The target was a peptidase C39 domain-containing protein from an unclassified Mesorhizobium.

Target sequence: MAHLTPLPFRQGELDGLCGVYAVVNAIRLVLGVQATLLRQRDWQDLFVALVEAVDRSVGAAHAASNGIDTQPLRYLLKAAILHLATEHDLTIRAKSMLGRDEQPCFEELLRRLGDWVGQPGQAVVLSVFGSLNHWTVVRRISRSSLVLFDSSGYARISLDACRMAHERPKPKGRQHIIPHDAIFCVGRHELKRRAALSG

Starting minibinder: MEELARQFAELYREIVMKRVREKPDVPIDVFKASRGFFLYTEFKYGPEVAKEKMESFIRDLKEDFRRNGFDESNLLFN

The predicted pose of the binder on its target:
């Protein structure tokens, strides 16, 4: 019996380090088979490096009790990219999905999410407020759900419960609220570049 | 750099106590609640140092329970 996708790295029930776990988990998805180049200790070293990066950004004590906003999360992504390049000669890229003032409706966001995660070695880190209040990783989009790779064990969130933060609130029910400035495309560098250099 | 591990220990103890004050009769699994502290400490310093820091954390947490009159049987260590 074969499992094609690893299980996500899991966080504690009361800690606010979901941003750290989300970055680690996005990297685990994006690397795919290249993840086999990293031993268990290498993943542990990455986790330590990211906790220490959070500490340099907003203070780890503050982050664990309050979570982190977009700018500290951006800093974590940069730290992870540098760590992987420096320690493992692995190239990962990350960018905001939307421009500073770009505020699409959720339907348009969904199209962009699908375009990005539909490619191999690509994932999205995004923030969800409302029912979850959580940084998470989108690995795929099904007909009815964002399919997650989540440190708290959430497998999916329903599309019909999602909205952008700037859109009109739904009258009632579970809501998953996505800020436009808290959505990061994450992807691995294409393997063809390494093959050309080694050839 | 034990200073960050000490800050985490203090922070997670405060987080546990806040939850306990909100629900004093509901048991809490200390390891699950404080996973970030234990993972950081173990990955950074190795299992032997982490065990020492974990034991100190648990001792301090039990003292906090005693000082505040909470029932220590609600602290689970699974």
């Amino acid at each position: 019996m074969a499992h094609l996708t690893p299980l996500p790295f899991r966080q504690g029930e009361l800690d606010g380090l979901c941003g750290v776990y989300a970055v680690v988990n996005a990297i685990r998805l994006v690397l795919g088979v290249q993840a086999t180049l990293l031993r268990q200790r290498d993943w542990q070293d990455l986790f330590v490096a990211l906790v220490e990066a959070v500490d340099r950004s907003v203070g780890a004590a503050h982050a664990a009790s309050n979570g982190i906003d977009t700018q500290p999360l951006r800093y974590l992504l940069k730290a992870a990219i540098l760590h992987l390049a420096t320690e493992h000669d692995l190239t990962i890229r990350a960018k905001s999905m939307l421009g500073r003032d770009e505020q699409p409706c959720f339907e348009e966001l969904l199209r962009r999410l699908g375009d990005w995660v539909g490619q191999p070695g690509q994932a999205v880190v995004l923030s969800v407020f409302g029912s979850l209040n959580h940084w998470t990783v989108v690995r795929r989009i099904s007909r009815s759900s964002l399919v997650l790779f989540d440190s708290s064990g959430y497998a999916r969130i329903s599309l019909d419960a999602c909205r952008m933060a700037h859109e009109r609130p739904k009258p009632k029910g579970r809501q998953h609220i996505i800020p436009h400035d808290a959505i990061f495309c994450v992807g691995r560098h294409e393997l063809k570049r390494r093959a050309a250099l080694s050839g | 750099m034990e200073e960050l591990a000490r800050q985490f220990a203090e922070l997670y103890r405060e987080i546990v106590m806040k939850r306990v004050r909100e629900k004093p009769d509901v048991p809490i699994d200390v390891f699950k609640a404080s996973r970030g502290f234990f993972l950081y400490t173990e990955f950074k310093y190795g299992p032997e140092v982490a065990k020492e820091k974990m034991e100190s954390f648990i001792r301090d947490l039990k003292e906090d329970f005693r000082r505040n009159g909470f029932d220590e049987s609600n602290l689970l260590f699974n």

All structures and effects on binding described here were predicted by a model, not measured in a laboratory.

Round 1 tried V16I in the binder's first helix, where Val16 had no steady target contact. Predicted affinity was essentially unchanged, and the starting design remained the baseline. Isoleucine only grazed target Leu14, so its extra carbon probably buried little surface.

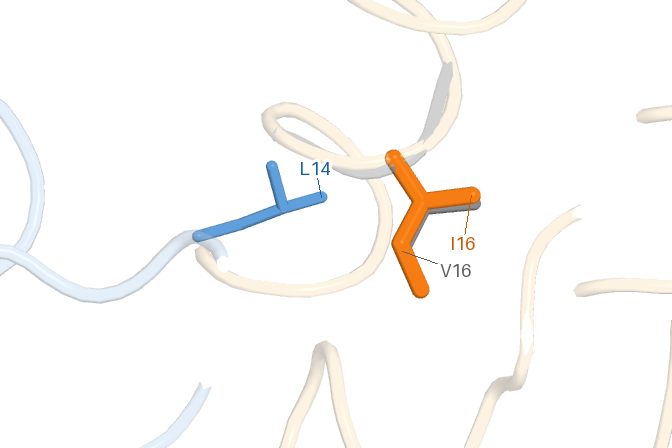
V16I beside target Leu14, with the old side chain in gray, the new one in orange and the target in blue. The close-ups each come from a single predicted structure, whose polar contacts are dashed; some don't hold up in repeat predictions, and the text doesn't count them.

Round 2 made F8V in the same helix, replacing a ring that rested against target Val51 and Ala60. The calculation disfavored it. Valine lost Val51 and scarcely reached Ala60, suggesting that it was too short to cover this hydrophobic patch.

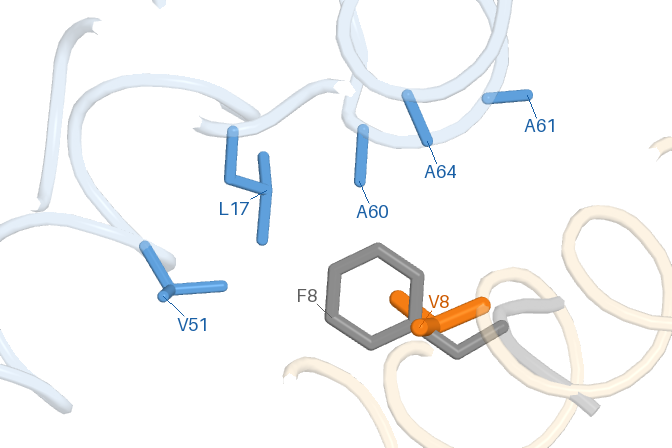
F8V with target Leu17, Val51, Ala60, Ala61 and Ala64.

In round 3, F8S put serine in place of that same ring over target Val51 and Ala60. Predicted affinity fell sharply, and the model could not place the binder reliably. A small polar residue presumably gave up even more hydrophobic packing than valine had.

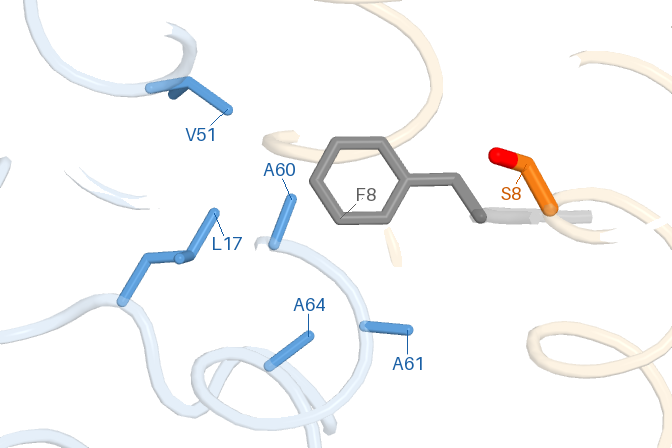
F8S with target Leu17, Val51, Ala60, Ala61 and Ala64.

Round 4 tested F43H in the second helix. Binder Phe43 lay against target Phe9, Gln44 and Phe47, and its backbone hydrogen-bonded to target Arg41. By the model, the mutant was far less likely to bind. No dependable pose emerged, but histidine may have been too small and polar for these aromatic neighbors.

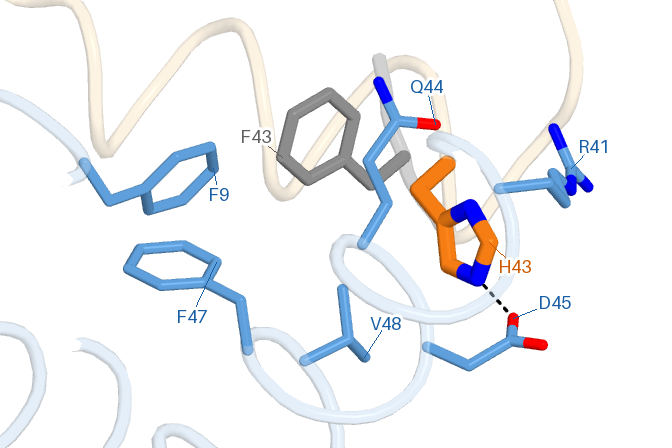
F43H among target Phe9, Arg41, Gln44 and Phe47.

Round 5 combined I15F/R35M/K44Y. Binder Ile15 touched target Leu14 and Ala64; binder Arg35 met target Gln11 and Gly12 and hydrogen-bonded to the Arg10 backbone; binder Lys44 touched target Val48 and formed a salt bridge with Glu52. The combination was strongly disfavored, and its placement was uncertain. Crowding or the removal of polar interactions could each have contributed.

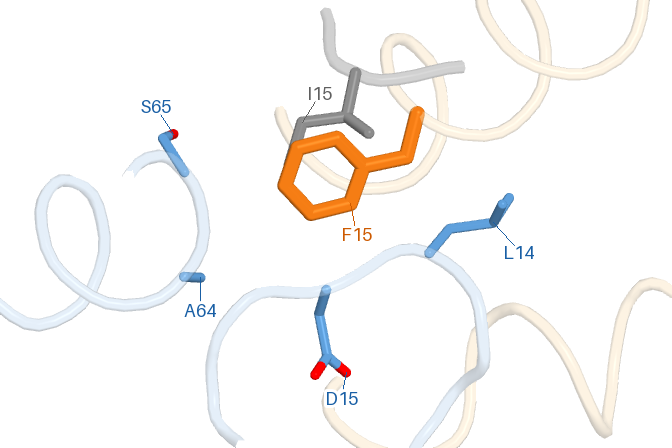
I15F with target Leu14, Asp15, Ala64 and Ser65.

Round 6 made I15L alone, at the binder position touching target Leu14 and Ala64. Predicted affinity increased, and this design became the baseline. Leucine kept only the Leu14 contact. Binder Arg19 gained a salt bridge to target Glu13, and binder Ala33 a backbone hydrogen bond to target Leu14, although binder Lys32 lost its backbone bond to Glu13. The different branching may have let the helices settle better against this target loop.

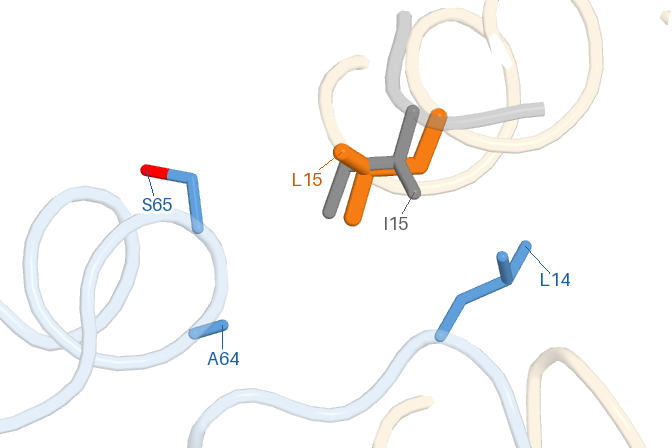
I15L with target Leu14, Ala64 and Ser65.

Round 7 introduced A33E/L39Y/F43I along the second helix. Binder Ala33 had contacted target Leu14, binder Leu39 target Tyr21 and Phe47, and binder Phe43 target Gln44 and Phe47. Binding became much less likely, by the model. The new glutamate hydrogen-bonded to the target backbone but brought its negative charge near target Glu13, while the tyrosine lost Tyr21 and the isoleucine lost Phe47. Repulsion and poorer aromatic packing were both plausible causes.

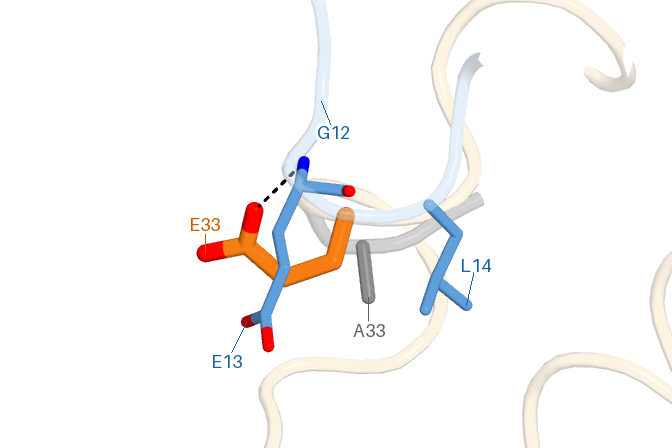
A33E beside target Gly12, Glu13 and Leu14.

In round 8, K32G removed a binder lysine that only brushed target Gly12 and Glu13. The calculation showed no real preference, so the baseline stood. Glycine kept those light contacts, and binder Ala33 gained a backbone hydrogen bond to target Glu13. The lysine side chain apparently contributed little.

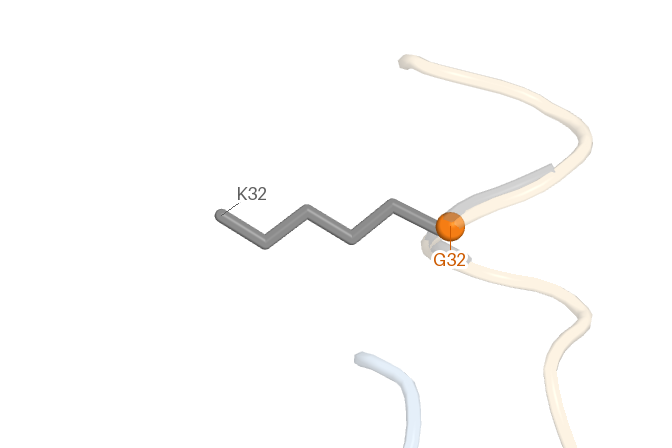
K32G, with no target residue close enough to be drawn.

Round 9 tried F31R/L39F/F43V. Binder Phe31 had no steady target partner, whereas Leu39 and Phe43 shared target Phe47 and touched target Tyr21 and Gln44, respectively. Predicted affinity decreased. The arginine found no partner, the new phenylalanine traded Tyr21 for Gln44, and the valine traded Phe47 for target Val48. Losing the ring at position 43 may have mattered, but its effect was not isolated.

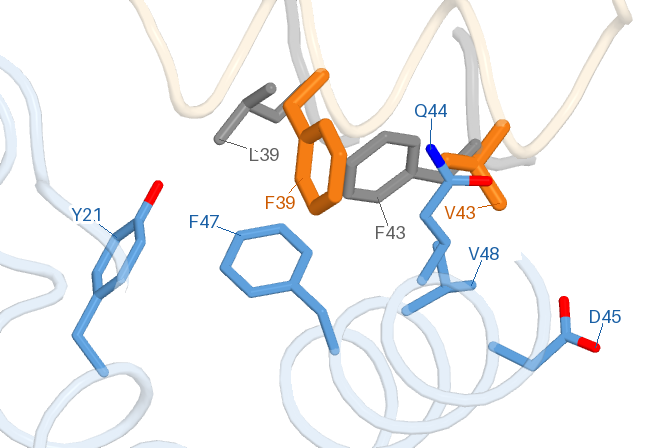
L39F/F43V with target Tyr21, Gln44, Phe47 and Val48.

Round 10 made Y12R/K53F/D64E. Binder Tyr12 lay against target Asp15 and Ala64 and hydrogen-bonded to the aspartate; the other two positions, in the third helix, lacked steady target contacts. The calculation disfavored the set. Arginine bonded to the backbone of target Leu14 and Asp15 without forming a salt bridge, and the other new residues stayed off the interface. Those bonds perhaps failed to make up for the tyrosine's packing.

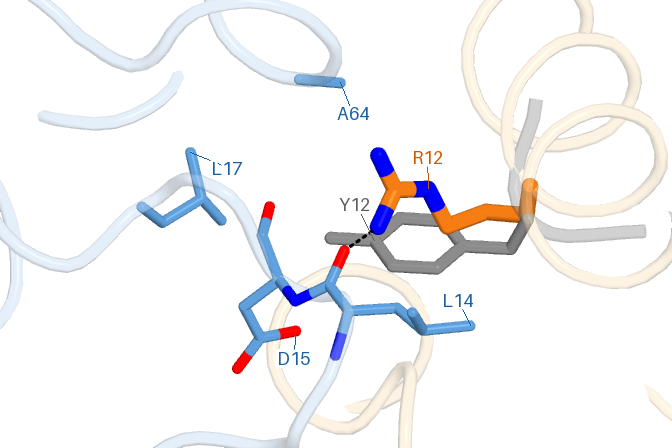
Y12R with target Leu14, Asp15, Leu17 and Ala64.

Round 11 combined L4F/L15Y/Y40S. Binder Leu4 touched target Asp55 and Ala60, and binder Leu15 touched target Leu14. Binder Tyr40 covered target Val48, Val51 and Glu52, hydrogen-bonding to the last. Predicted affinity dropped steeply, and the model settled on no reliable arrangement. Added bulk on the first helix, lost packing on the second, or both could have been responsible.

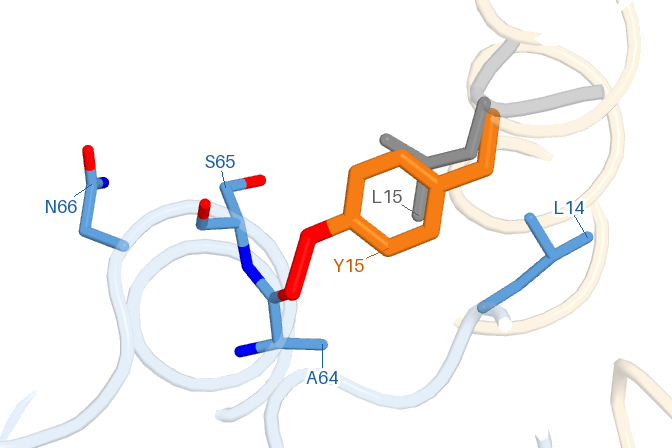
L15Y with target Leu14, Ala64, Ser65 and Asn66.

In round 12, N74L changed a binder loop residue with no lasting target contact. The design was about as likely to bind, by the model, and was not kept. Leucine found no partner either, which probably explained the indifference.

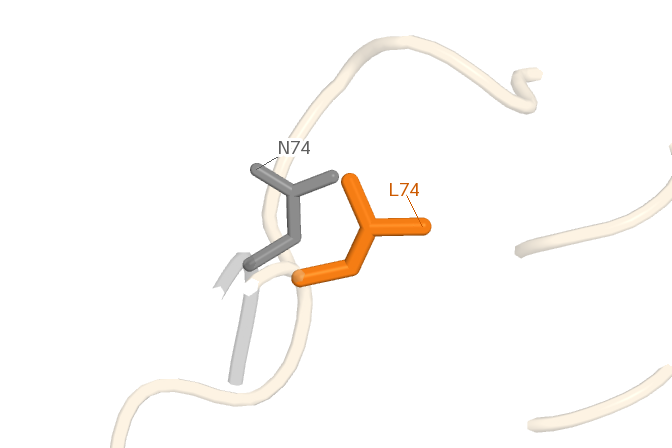
N74L, with no target residue near enough to be shown.

Round 13 tested Q7K/L11V/E52R. Binder Gln7 grazed target Ala61, binder Leu11 pressed against target Ala61, Ala64 and Ser65, and the binder's own Glu52 sat off the interface in the third helix. The calculation favored this design, and all three mutations entered the baseline. Lysine still only grazed Ala61, valine kept Ala61 alone, and arginine made no steady contact, while binder Phe43 regained its backbone bond to target Arg41. A smaller residue facing the alanine-rich target helix may have eased the fit, though no single mutation could be credited.

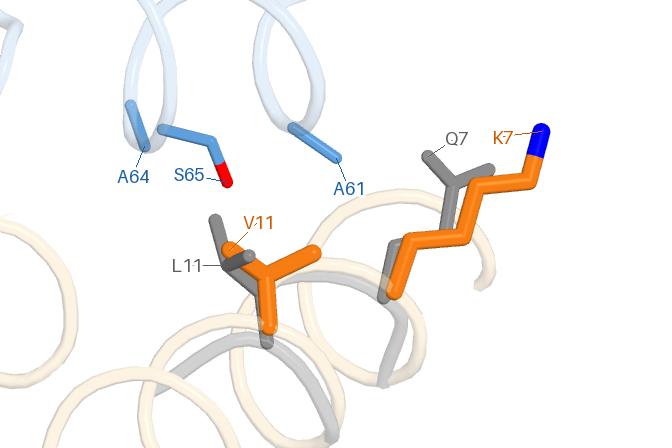
Q7K/L11V with target Ala61, Ala64 and Ser65.

Round 14 made G36Y in the second helix, where the glycine's backbone hydrogen-bonded to target Asp15. The model judged binding far less likely. Tyrosine kept that bond and reached target Leu17, Val20, Tyr21, Phe47 and Val51, but binder Tyr12 and Tyr40 lost their packing against target Asp15 and Glu52, respectively. Despite its added contacts, the ring probably acted as a wedge where glycine had allowed a close approach.

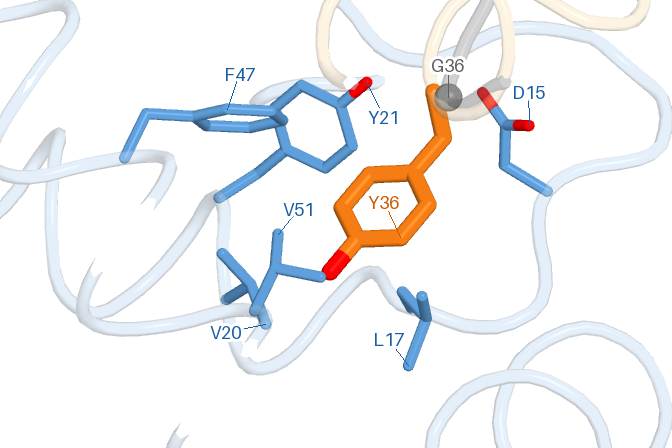
G36Y among target Asp15, Leu17, Val20, Tyr21, Phe47 and Val51.

Round 15 repeated V16I, now that binder Val16 rested against target Leu14. Predicted affinity held about level, and valine stayed. Isoleucine touched Leu14 only lightly, and binder Lys32 gained a backbone bond to target Glu13 while binder Arg19, Ala33 and Gly36 lost polar links to the same loop. These shifts did not readily explain the even outcome.

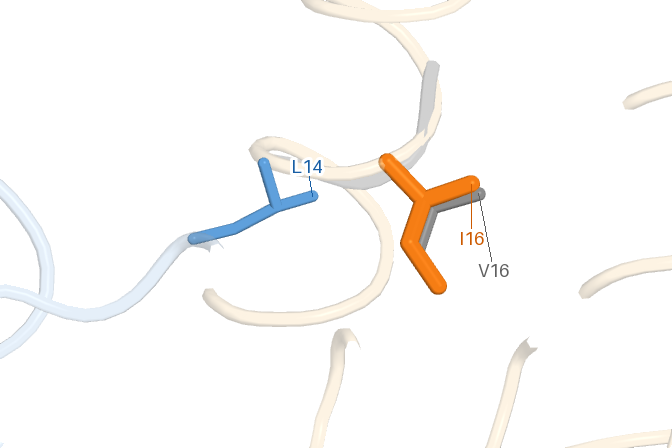
V16I beside target Leu14.

Round 16 tried L15I/L39F/Y40F. Binder Leu15 contacted target Leu14, binder Leu39 target Phe9 and Phe47, and binder Tyr40 target Val48, Val51 and Glu52. The calculation neither favored nor disfavored the set, leaving the baseline in place. Isoleucine kept Leu14, binder Phe39 met target Tyr21 and Phe47, and binder Phe40 kept both valines but lost Glu52. The tyrosine's hydrogen bond thus seemed dispensable, although the mutations might have offset one another.

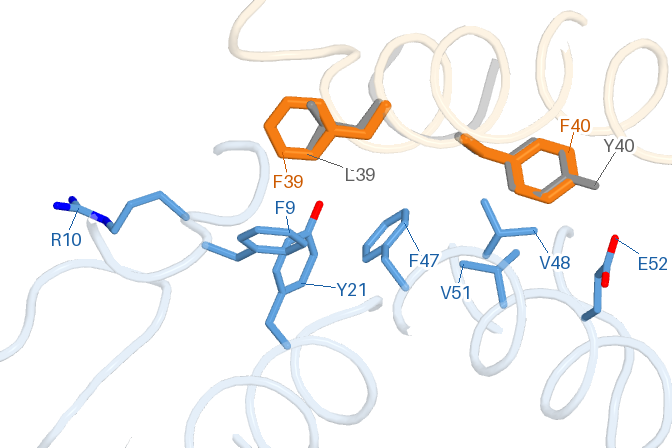
L39F/Y40F with target Phe9, Tyr21, Phe47, Val48, Val51 and Glu52.

Round 17 made K7Q/V11L/L15I, leaving E52R as the only difference from the start. Binder Lys7 had grazed target Ala61, binder Val11 had rested on it, and binder Leu15 had met target Leu14. Predicted affinity decreased greatly. The restored Leu11 and Ile15 both reached target Ala64, while binder Tyr12 lost that contact and binder Phe8 lost target Ala61. Crowding near Ala64 may have displaced the rings; consistent with this, Ile15 had been tolerated in round 16, when it sat beside Val11 and did not press on Ala64.

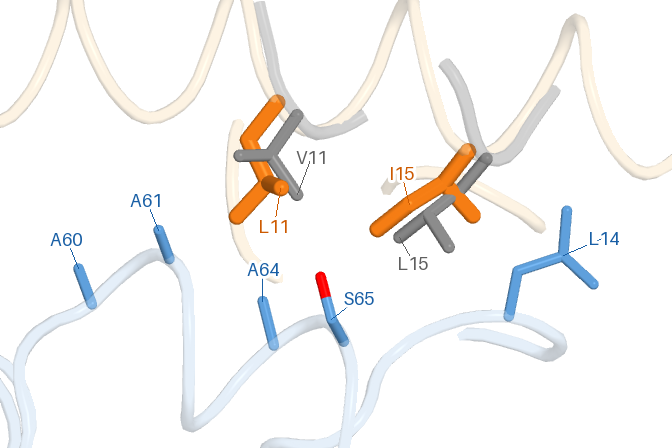
V11L/L15I with target Leu14, Ala60, Ala61, Ala64 and Ser65.

In round 18, F43Y added a hydroxyl to the binder ring lying against target Phe9, Gln44 and Phe47. By the model, binding was about equally likely, and phenylalanine was retained. Tyrosine lost Phe9 and the backbone bond to target Arg41 but kept Gln44 and Phe47, suggesting that a six-membered aromatic ring supplied most of what was needed.

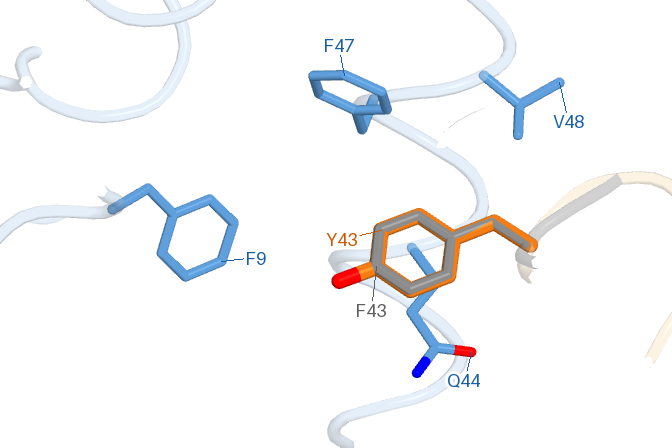
F43Y with target Phe9, Gln44, Phe47 and Val48.

The best design carried Q7K/L11V/I15L/E52R, from rounds 6 and 13. The model placed it confidently and rated it far more likely to bind than the start.

Final minibinder: MEELARKFAEVYRELVMKRVREKPDVPIDVFKASRGFFLYTEFKYGPEVAKRKMESFIRDLKEDFRRNGFDESNLLFN

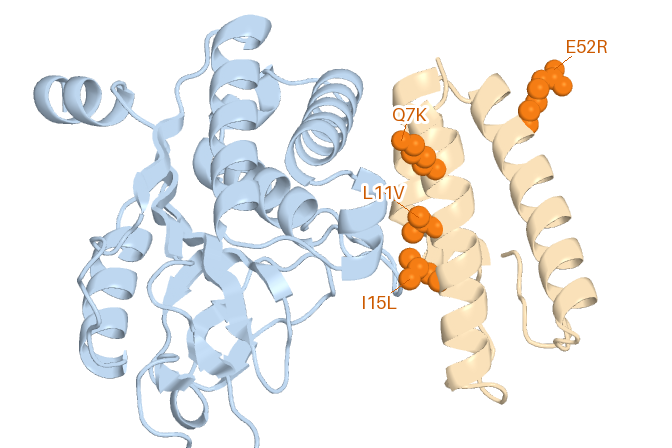
The whole final complex, with the target in pale blue, the binder in pale orange and the Q7K/L11V/I15L/E52R side chains as orange spheres.

Against this target, the predictions favored two binder helices bearing aromatic anchors: Phe8 over target Val51 and Ala60, Tyr12 at target Asp15 and Ala64, phenylalanine or tyrosine at 43 beside target Phe47, and probably either ring at 40 over target Val48 and Val51. Between the anchors they favored a close fit, with glycine at 36 and, as a likely pair, valine at 11 and leucine at 15. In the best model, binder Leu4 and Leu39 added hydrophobic packing, binder Ala33 and Arg35 bonded to the target loop's backbone, and binder Arg19 and Lys44 paired with target Glu13 and Glu52, though none of these was tested alone. The predictions argued against small residues at 8, histidine at 43 and bulk at 36. Less certainly, because other mutations came with them, they also argued against arginine at 12, rings at 15, an acid at 33, serine at 40 and branched aliphatic residues at 43.